# Fitting a minibinder to a plant mobile domain protein

The binder covers a mostly helical surface, rich in aromatic and aliphatic side chains and edged with positive charge, on an aminotransferase-like plant mobile domain-containing protein from Medicago truncatula. All structures here are computer models, and every effect on binding is predicted from them rather than measured.

Target sequence: MLLSHEGMTRDDAVEMMMQYLGCDPGDAVVEVTPNRGAHCRFSYLRRIFKDRLLQQLELENEYGVTQEVRGLWDQVVRIYLLYLIGITLFTDKSQTAMDVVYLRYFRDLDVVAEFAWGAAALAHLYRKLNNVAH

Starting minibinder: PLSPREIVLRLLRILVAAGSVAPDLSSEEREKYEKFFRDFIIRGNMKDLLDILEEEGDDADDEKIMEKLAKRGEKRKKKLSPDQQALYERIAAA

Here is the predicted structure of the unmutated complex.
């Protein structure tokens, strides 16, 4: 059976954003568009990345590595990867949004770490940016 | 435009190429270096991104952000051991 992007509803996207990115429900609903596939803006991803990472760092500094801090770290890593991959793979964007369906692939960060996603994504980013600069 | 499936397949090809560039490592050595790259490179890059966003403001240009992030990432790459640097460069060349 084929999996398609038309299979993810706006409600599914809101739930994914709440569960895996820690988004406020009101924000998630505003970000999801009525188009095919659910999307969230890169500007929103930048904002929550900053807010969530600052929160994680402050709590870790004050209380140490707690379960809440580990949960925030996972959220920040997912936001970071979604943003990085989105702007790396989509050219010709002026006011672009990232399809939330890609979040399916970052749910289990242990699997991502086993394939060295961080190192590969960083290497890919450097190659792409170096080529554009020349 | 690329479908989400095609994008994941391209990411998997990059991961496979990264695995192919380091065939001499045991599975334990591979896991050690991959965990180190995750913990050192990703954590450092996330802090760099935070600093860049604080400098650029809320309406920052994504292309400029990526350019600045790449420059700071090159500085972090210099902190790797010679063995880690060689592995990193083989993955980047793939």

Each step makes substitutions in the template, the best design so far.

## Helices 1 and 2

What does isoleucine in place of the binder's Leu12 do? It is predicted to be neutral, so the template stays. Neither side chain makes steady contact from this helix 1 position, which probably leaves little for a change of branching to affect.

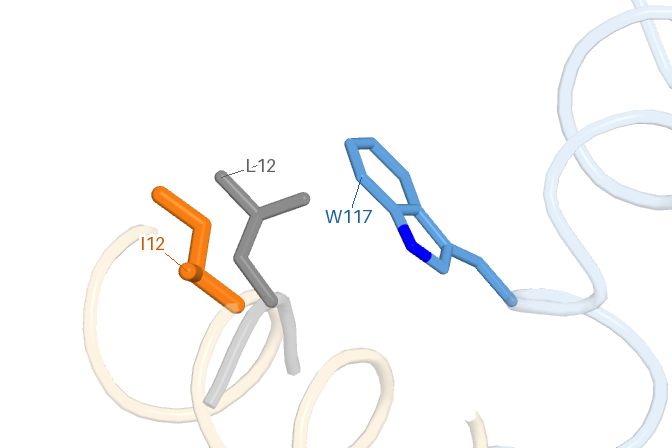
Isoleucine in place of Leu12 near target Trp117, with the old side chain gray, the new one orange and the target blue. In every panel, a dashed line is a polar contact in that particular model; the description keeps to bonds found in a majority of the models.

How does the binder fare with threonine in place of Arg5, asparagine in place of Ile42 and tryptophan in place of Leu50? It underperforms in silico and is set aside. Position 5 makes no steady contact either way, and the tryptophan meets the same target residues as the leucine: Lys50, Leu53 and Leu54. Position 42 trades target Tyr80 for Trp73 as the pose shifts. Lost hydrophobic packing or added bulk could be responsible.

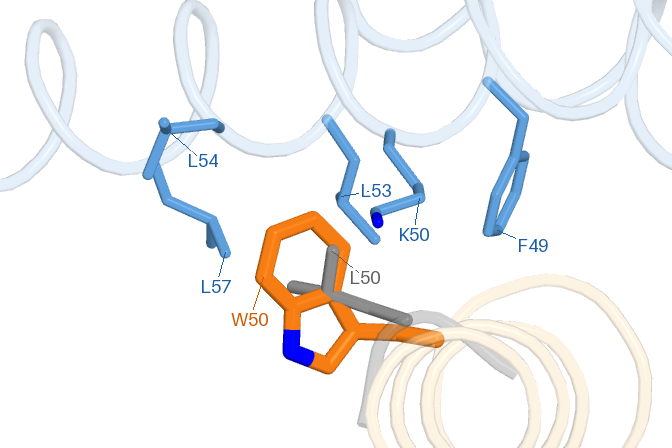
Tryptophan in place of Leu50, with target Phe49, Lys50, Leu53, Leu54 and Leu57.

What about alanine in place of the binder's Leu12? The prediction is again neutral, and the template is unchanged. The pose shifts, but alanine also lacks a steady partner, so size seems unimportant here in this arrangement.

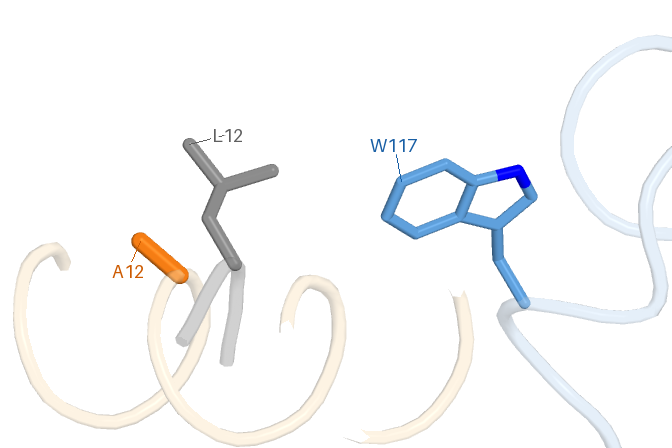
Alanine in place of Leu12, near target Trp117.

What follows from leucine in place of the binder's Met46, in helix 2? It performs about equally in silico and is not adopted. Methionine lies among target Phe49, Leu53, Trp73, Val76, Val77 and Tyr80, while the shorter leucine keeps only Phe49, Val76 and Tyr80. Binder Leu11 and Ile14 gain target Leu125 in the shifted pose, perhaps compensating.

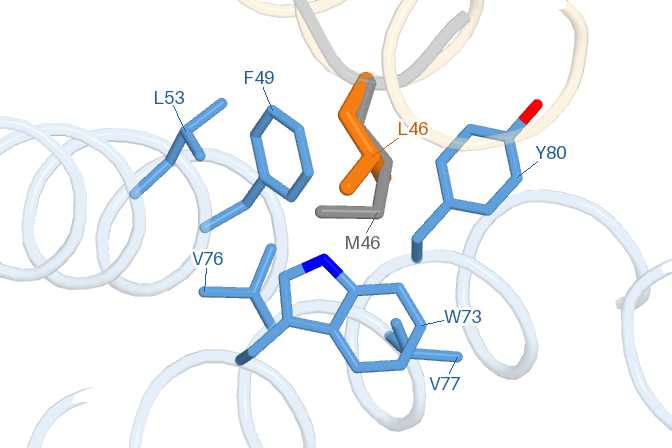
Leucine in place of Met46, among target Phe49, Leu53, Trp73, Val76, Val77 and Tyr80.

How does arginine in place of the binder's Ile41 compare? It is predicted to be deleterious and is dropped. Isoleucine rests against target Leu122, whereas arginine finds no steady partner and the pose shifts. A charged side chain is probably a poor match for that leucine.

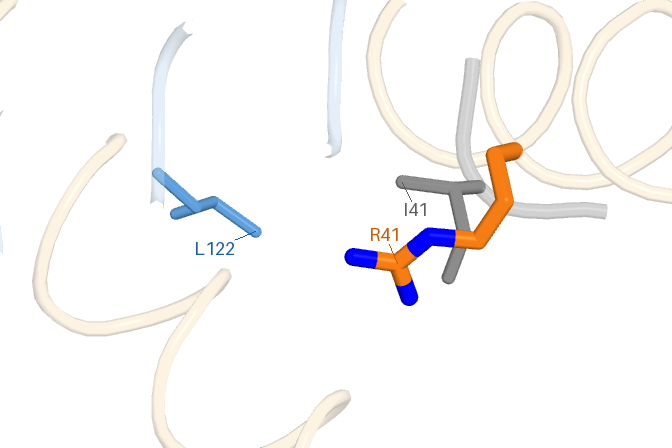
Arginine in place of Ile41, beside target Leu122.

## The helical bundle and its N-terminus

What happens with valine in place of Ile41, leucine in place of Ile65 and glutamine in place of Tyr88, in binder helices 2, 3 and 4? The trio underperforms in silico, leaving the template as it is. Valine also loses target Leu122, position 65 still only grazes target Arg46 and Tyr83, and glutamine gives up a faint contact with target Ala123. The Leu122 loss echoes the previous step, though its share is not isolated.

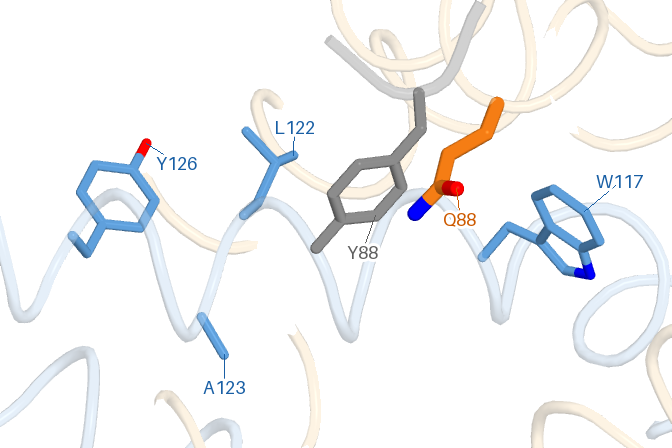
Glutamine in place of Tyr88, near target Trp117, Leu122, Ala123 and Tyr126.

Does valine in place of Leu2, in the binder's N-terminal loop, matter? No real change is predicted, and it is not kept. Neither residue engages the target. The pose shifts, with binder Tyr33 gaining target Trp117 while helix 1 loses target Phe90 and Ile85, which may balance out.

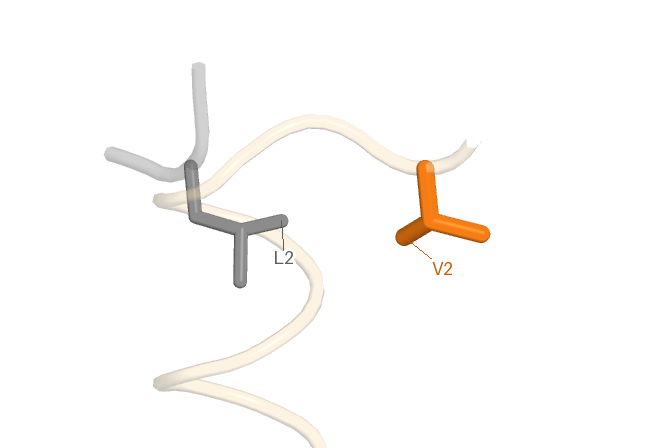
Valine in place of Leu2, with the old binder overlaid on the new pose and no target residue near enough to draw.

## Helix 1 and the loop before helix 3

What comes of leucine in place of Ile7, alanine in place of Leu9 and histidine in place of Arg13, all in binder helix 1? This design outperforms in silico and becomes the template. Position 7 lets go of target Leu89, Phe90 and Tyr102, Ala9 brushes target Thr88 and Leu129, and His13 lies against target Tyr126, where arginine had no steady contact.

As the pose shifts, binder Val8 moves from target Tyr105 to Leu84 and Thr88, binder Leu12 gains target Leu84, and binder Leu11 leaves target Ile85. The new seating and the ring-to-ring contact plausibly help, but no single substitution can be credited.

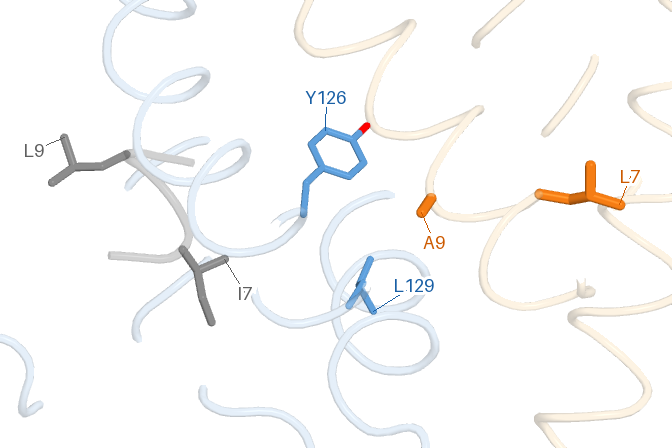
Leucine in place of Ile7 and alanine in place of Leu9, with target Tyr126 and Leu129 and the old binder overlaid on the new pose.

What is the effect of alanine in place of the binder's Val16? The predicted effect is deleterious, so valine stays. Valine touches target Leu122, and alanine does not. Binder Val8 and Leu12 also leave target Leu84, suggesting that valine's bulk helps hold helix 1 in position.

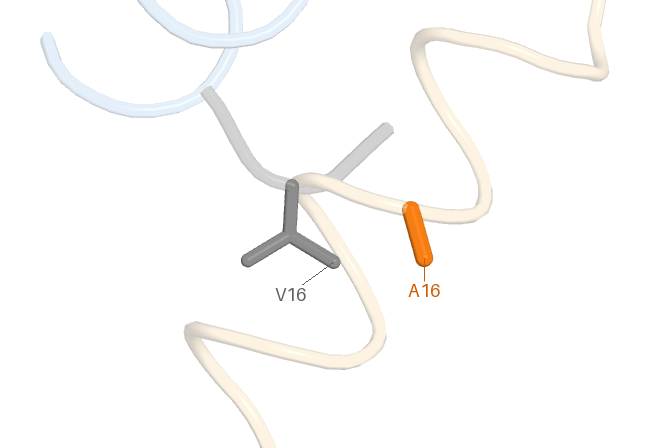
Alanine in place of Val16, with the old binder overlaid on the new pose and no target residue within drawing range.

And serine in place of Ala60, in the binder's loop? It underperforms in silico and is discarded. Alanine's backbone hydrogen-bonds to target Arg46, which serine merely skims, and helix 1 again slips off target Leu84. Serine has the same backbone groups, so it may be altering the loop's shape.

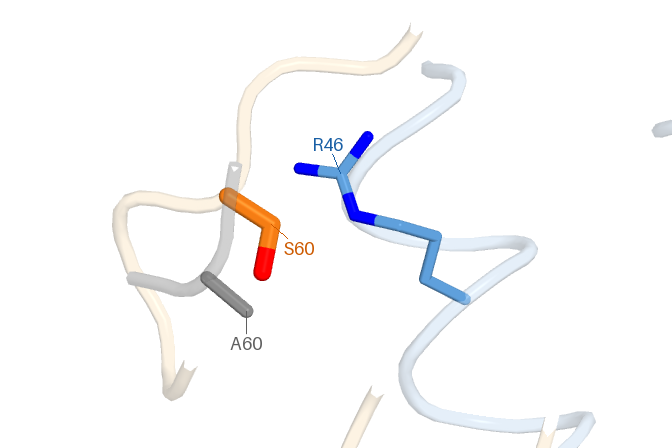
Serine in place of Ala60, beside target Arg46.

## The face formed by helices 1 to 3

How does the binder respond to glutamine in place of Arg38, leucine in place of Ile65 and tryptophan in place of Leu69? The set is predicted to be strongly deleterious and is rejected. Position 38 has no steady contact before or after. In helix 3, Leu65 settles against target Arg46, and Trp69 reaches target Tyr80, Leu84 and Ile87, where leucine only grazed Leu84. Despite the added packing, the binder adopts a different pose, possibly because the large ring cannot fit the previous one.

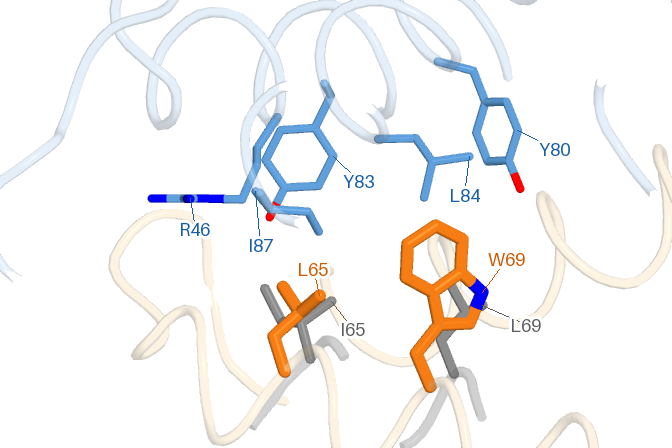
Tryptophan in place of Leu69 and leucine in place of Ile65, with target Arg46, Tyr80, Tyr83, Leu84 and Ile87.

What if the binder has alanine in place of Val16, isoleucine in place of Ala18 and phenylalanine in place of Asn45? It underperforms in silico, and the template stands. Position 16 again loses target Leu122, position 18 remains without a steady partner, and phenylalanine, like asparagine, hardly meets target Tyr80. Ala16 is unfavorable alone and could account for the result.

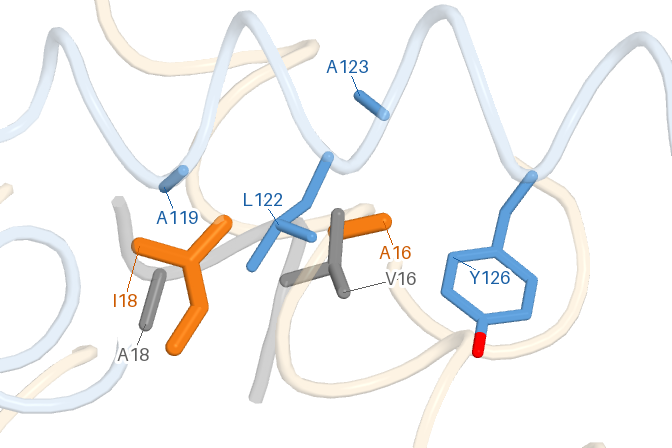
Alanine in place of Val16 and isoleucine in place of Ala18, near target Ala119, Leu122, Ala123 and Tyr126.

What does arginine in place of the binder's Glu54, in helix 2, bring? The model predicts a deleterious effect, so glutamate remains. Both residues only brush target Lys50 and Leu54, yet the pose is different. The contacts do not explain this, although repulsion from Lys50 is possible.

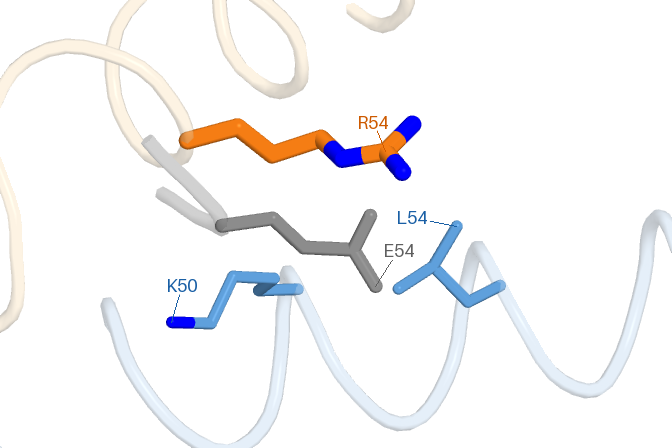
Arginine in place of Glu54, near target Lys50 and Leu54.

Where do histidine in place of Arg5, leucine in place of Ala9 and tyrosine in place of Met46 leave the binder? It underperforms by a wide margin in silico and is not retained. Position 5 loses a light touch on target Thr91, Leu9 meets target Ile85, and Tyr46 stays in the hydrophobic pocket but exchanges target Trp73 for Leu53. Helix 1 loses target Thr88, Leu84 and Leu122. Extra bulk at either 9 or 46 could be displacing it.

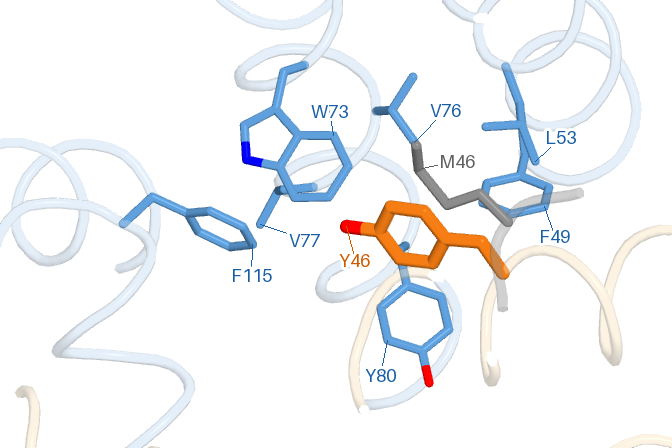
Tyrosine in place of Met46, among target Phe49, Leu53, Trp73, Val76, Val77, Tyr80 and Phe115.

What results from serine in place of the binder's Asn45? It is predicted to be beneficial and joins the template. Asparagine scarcely reaches target Tyr80, whereas serine packs against it and forms a hydrogen bond. The short side chain seems to place its hydroxyl well at close range. Binder Arg38 also gains target Trp73, while binder Val8 loses target Leu84.

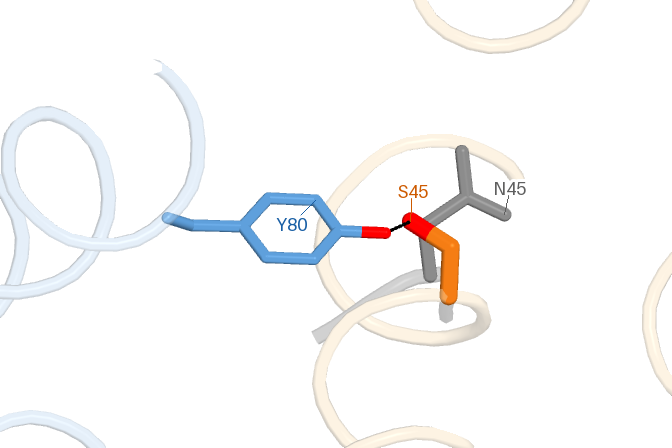
Serine in place of Asn45, beside target Tyr80.

What about arginine in place of His13, glutamine in place of Leu15 and alanine in place of Gly19, in binder helix 1? A large deleterious effect is predicted, and none is kept. Position 13 loses target Tyr126, position 15 leaves target Tyr80 and Leu81 for Ala116, and position 19 no longer grazes target Phe115. The pose is different, plausibly because polar side chains replace ring and hydrophobic packing together.

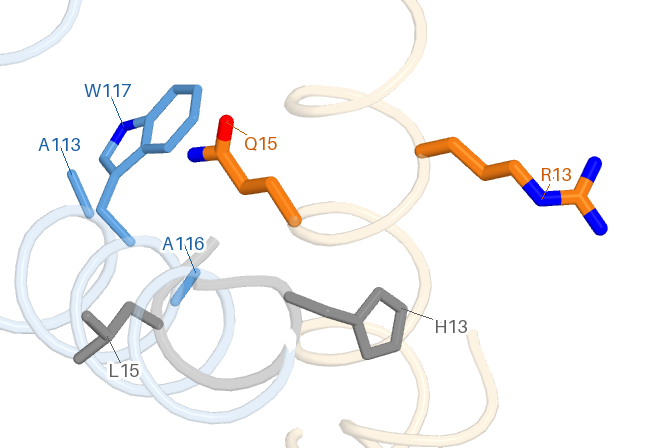
Glutamine in place of Leu15 and arginine in place of His13, with target Ala113, Ala116 and Trp117 and the old binder overlaid on the new pose.

## The whole interface

The best design carries Leu7, Ala9, His13 and Ser45. It far outperforms the start in silico, and its interface is predicted with confidence.

Final sequence: PLSPRELVARLLHILVAAGSVAPDLSSEEREKYEKFFRDFIIRGSMKDLLDILEEEGDDADDEKIMEKLAKRGEKRKKKLSPDQQALYERIAAA

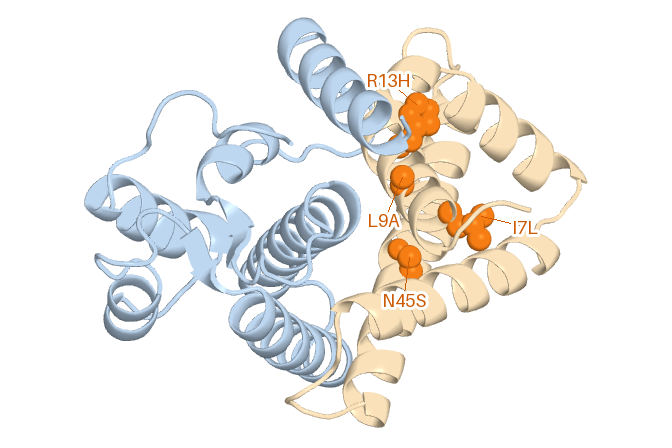
The final complex, with the target pale blue, the binder pale orange and side chains that differ from the start as orange spheres.

The predictions favor a hydrophobic helix 2 face, with binder Met46, Leu49, Leu50 and Leu53 covering the region around target Phe49, Leu53 and Tyr80. Position 46 suits an aliphatic side chain, and position 45 a small hydroxyl that can bond to target Tyr80.

On helix 1, they favor aliphatic residues at 8, 12, 15 and 16, against target Thr88, Leu84, Leu81 and Leu122 respectively. Small Ala9 and the His13 ring beside target Tyr126 accompany this seating, though neither is tested alone. At the charged edge, binder Asp58 pairs with target Lys50, while Asp62 and the Ala60 backbone hold target Arg46.

The predictions argue against alanine at binder position 16, serine at 60 and arginine at 41 or 54. Larger rings at 46, 50 or 69 and glutamine at 15 also look risky, though that evidence comes only from combined substitutions.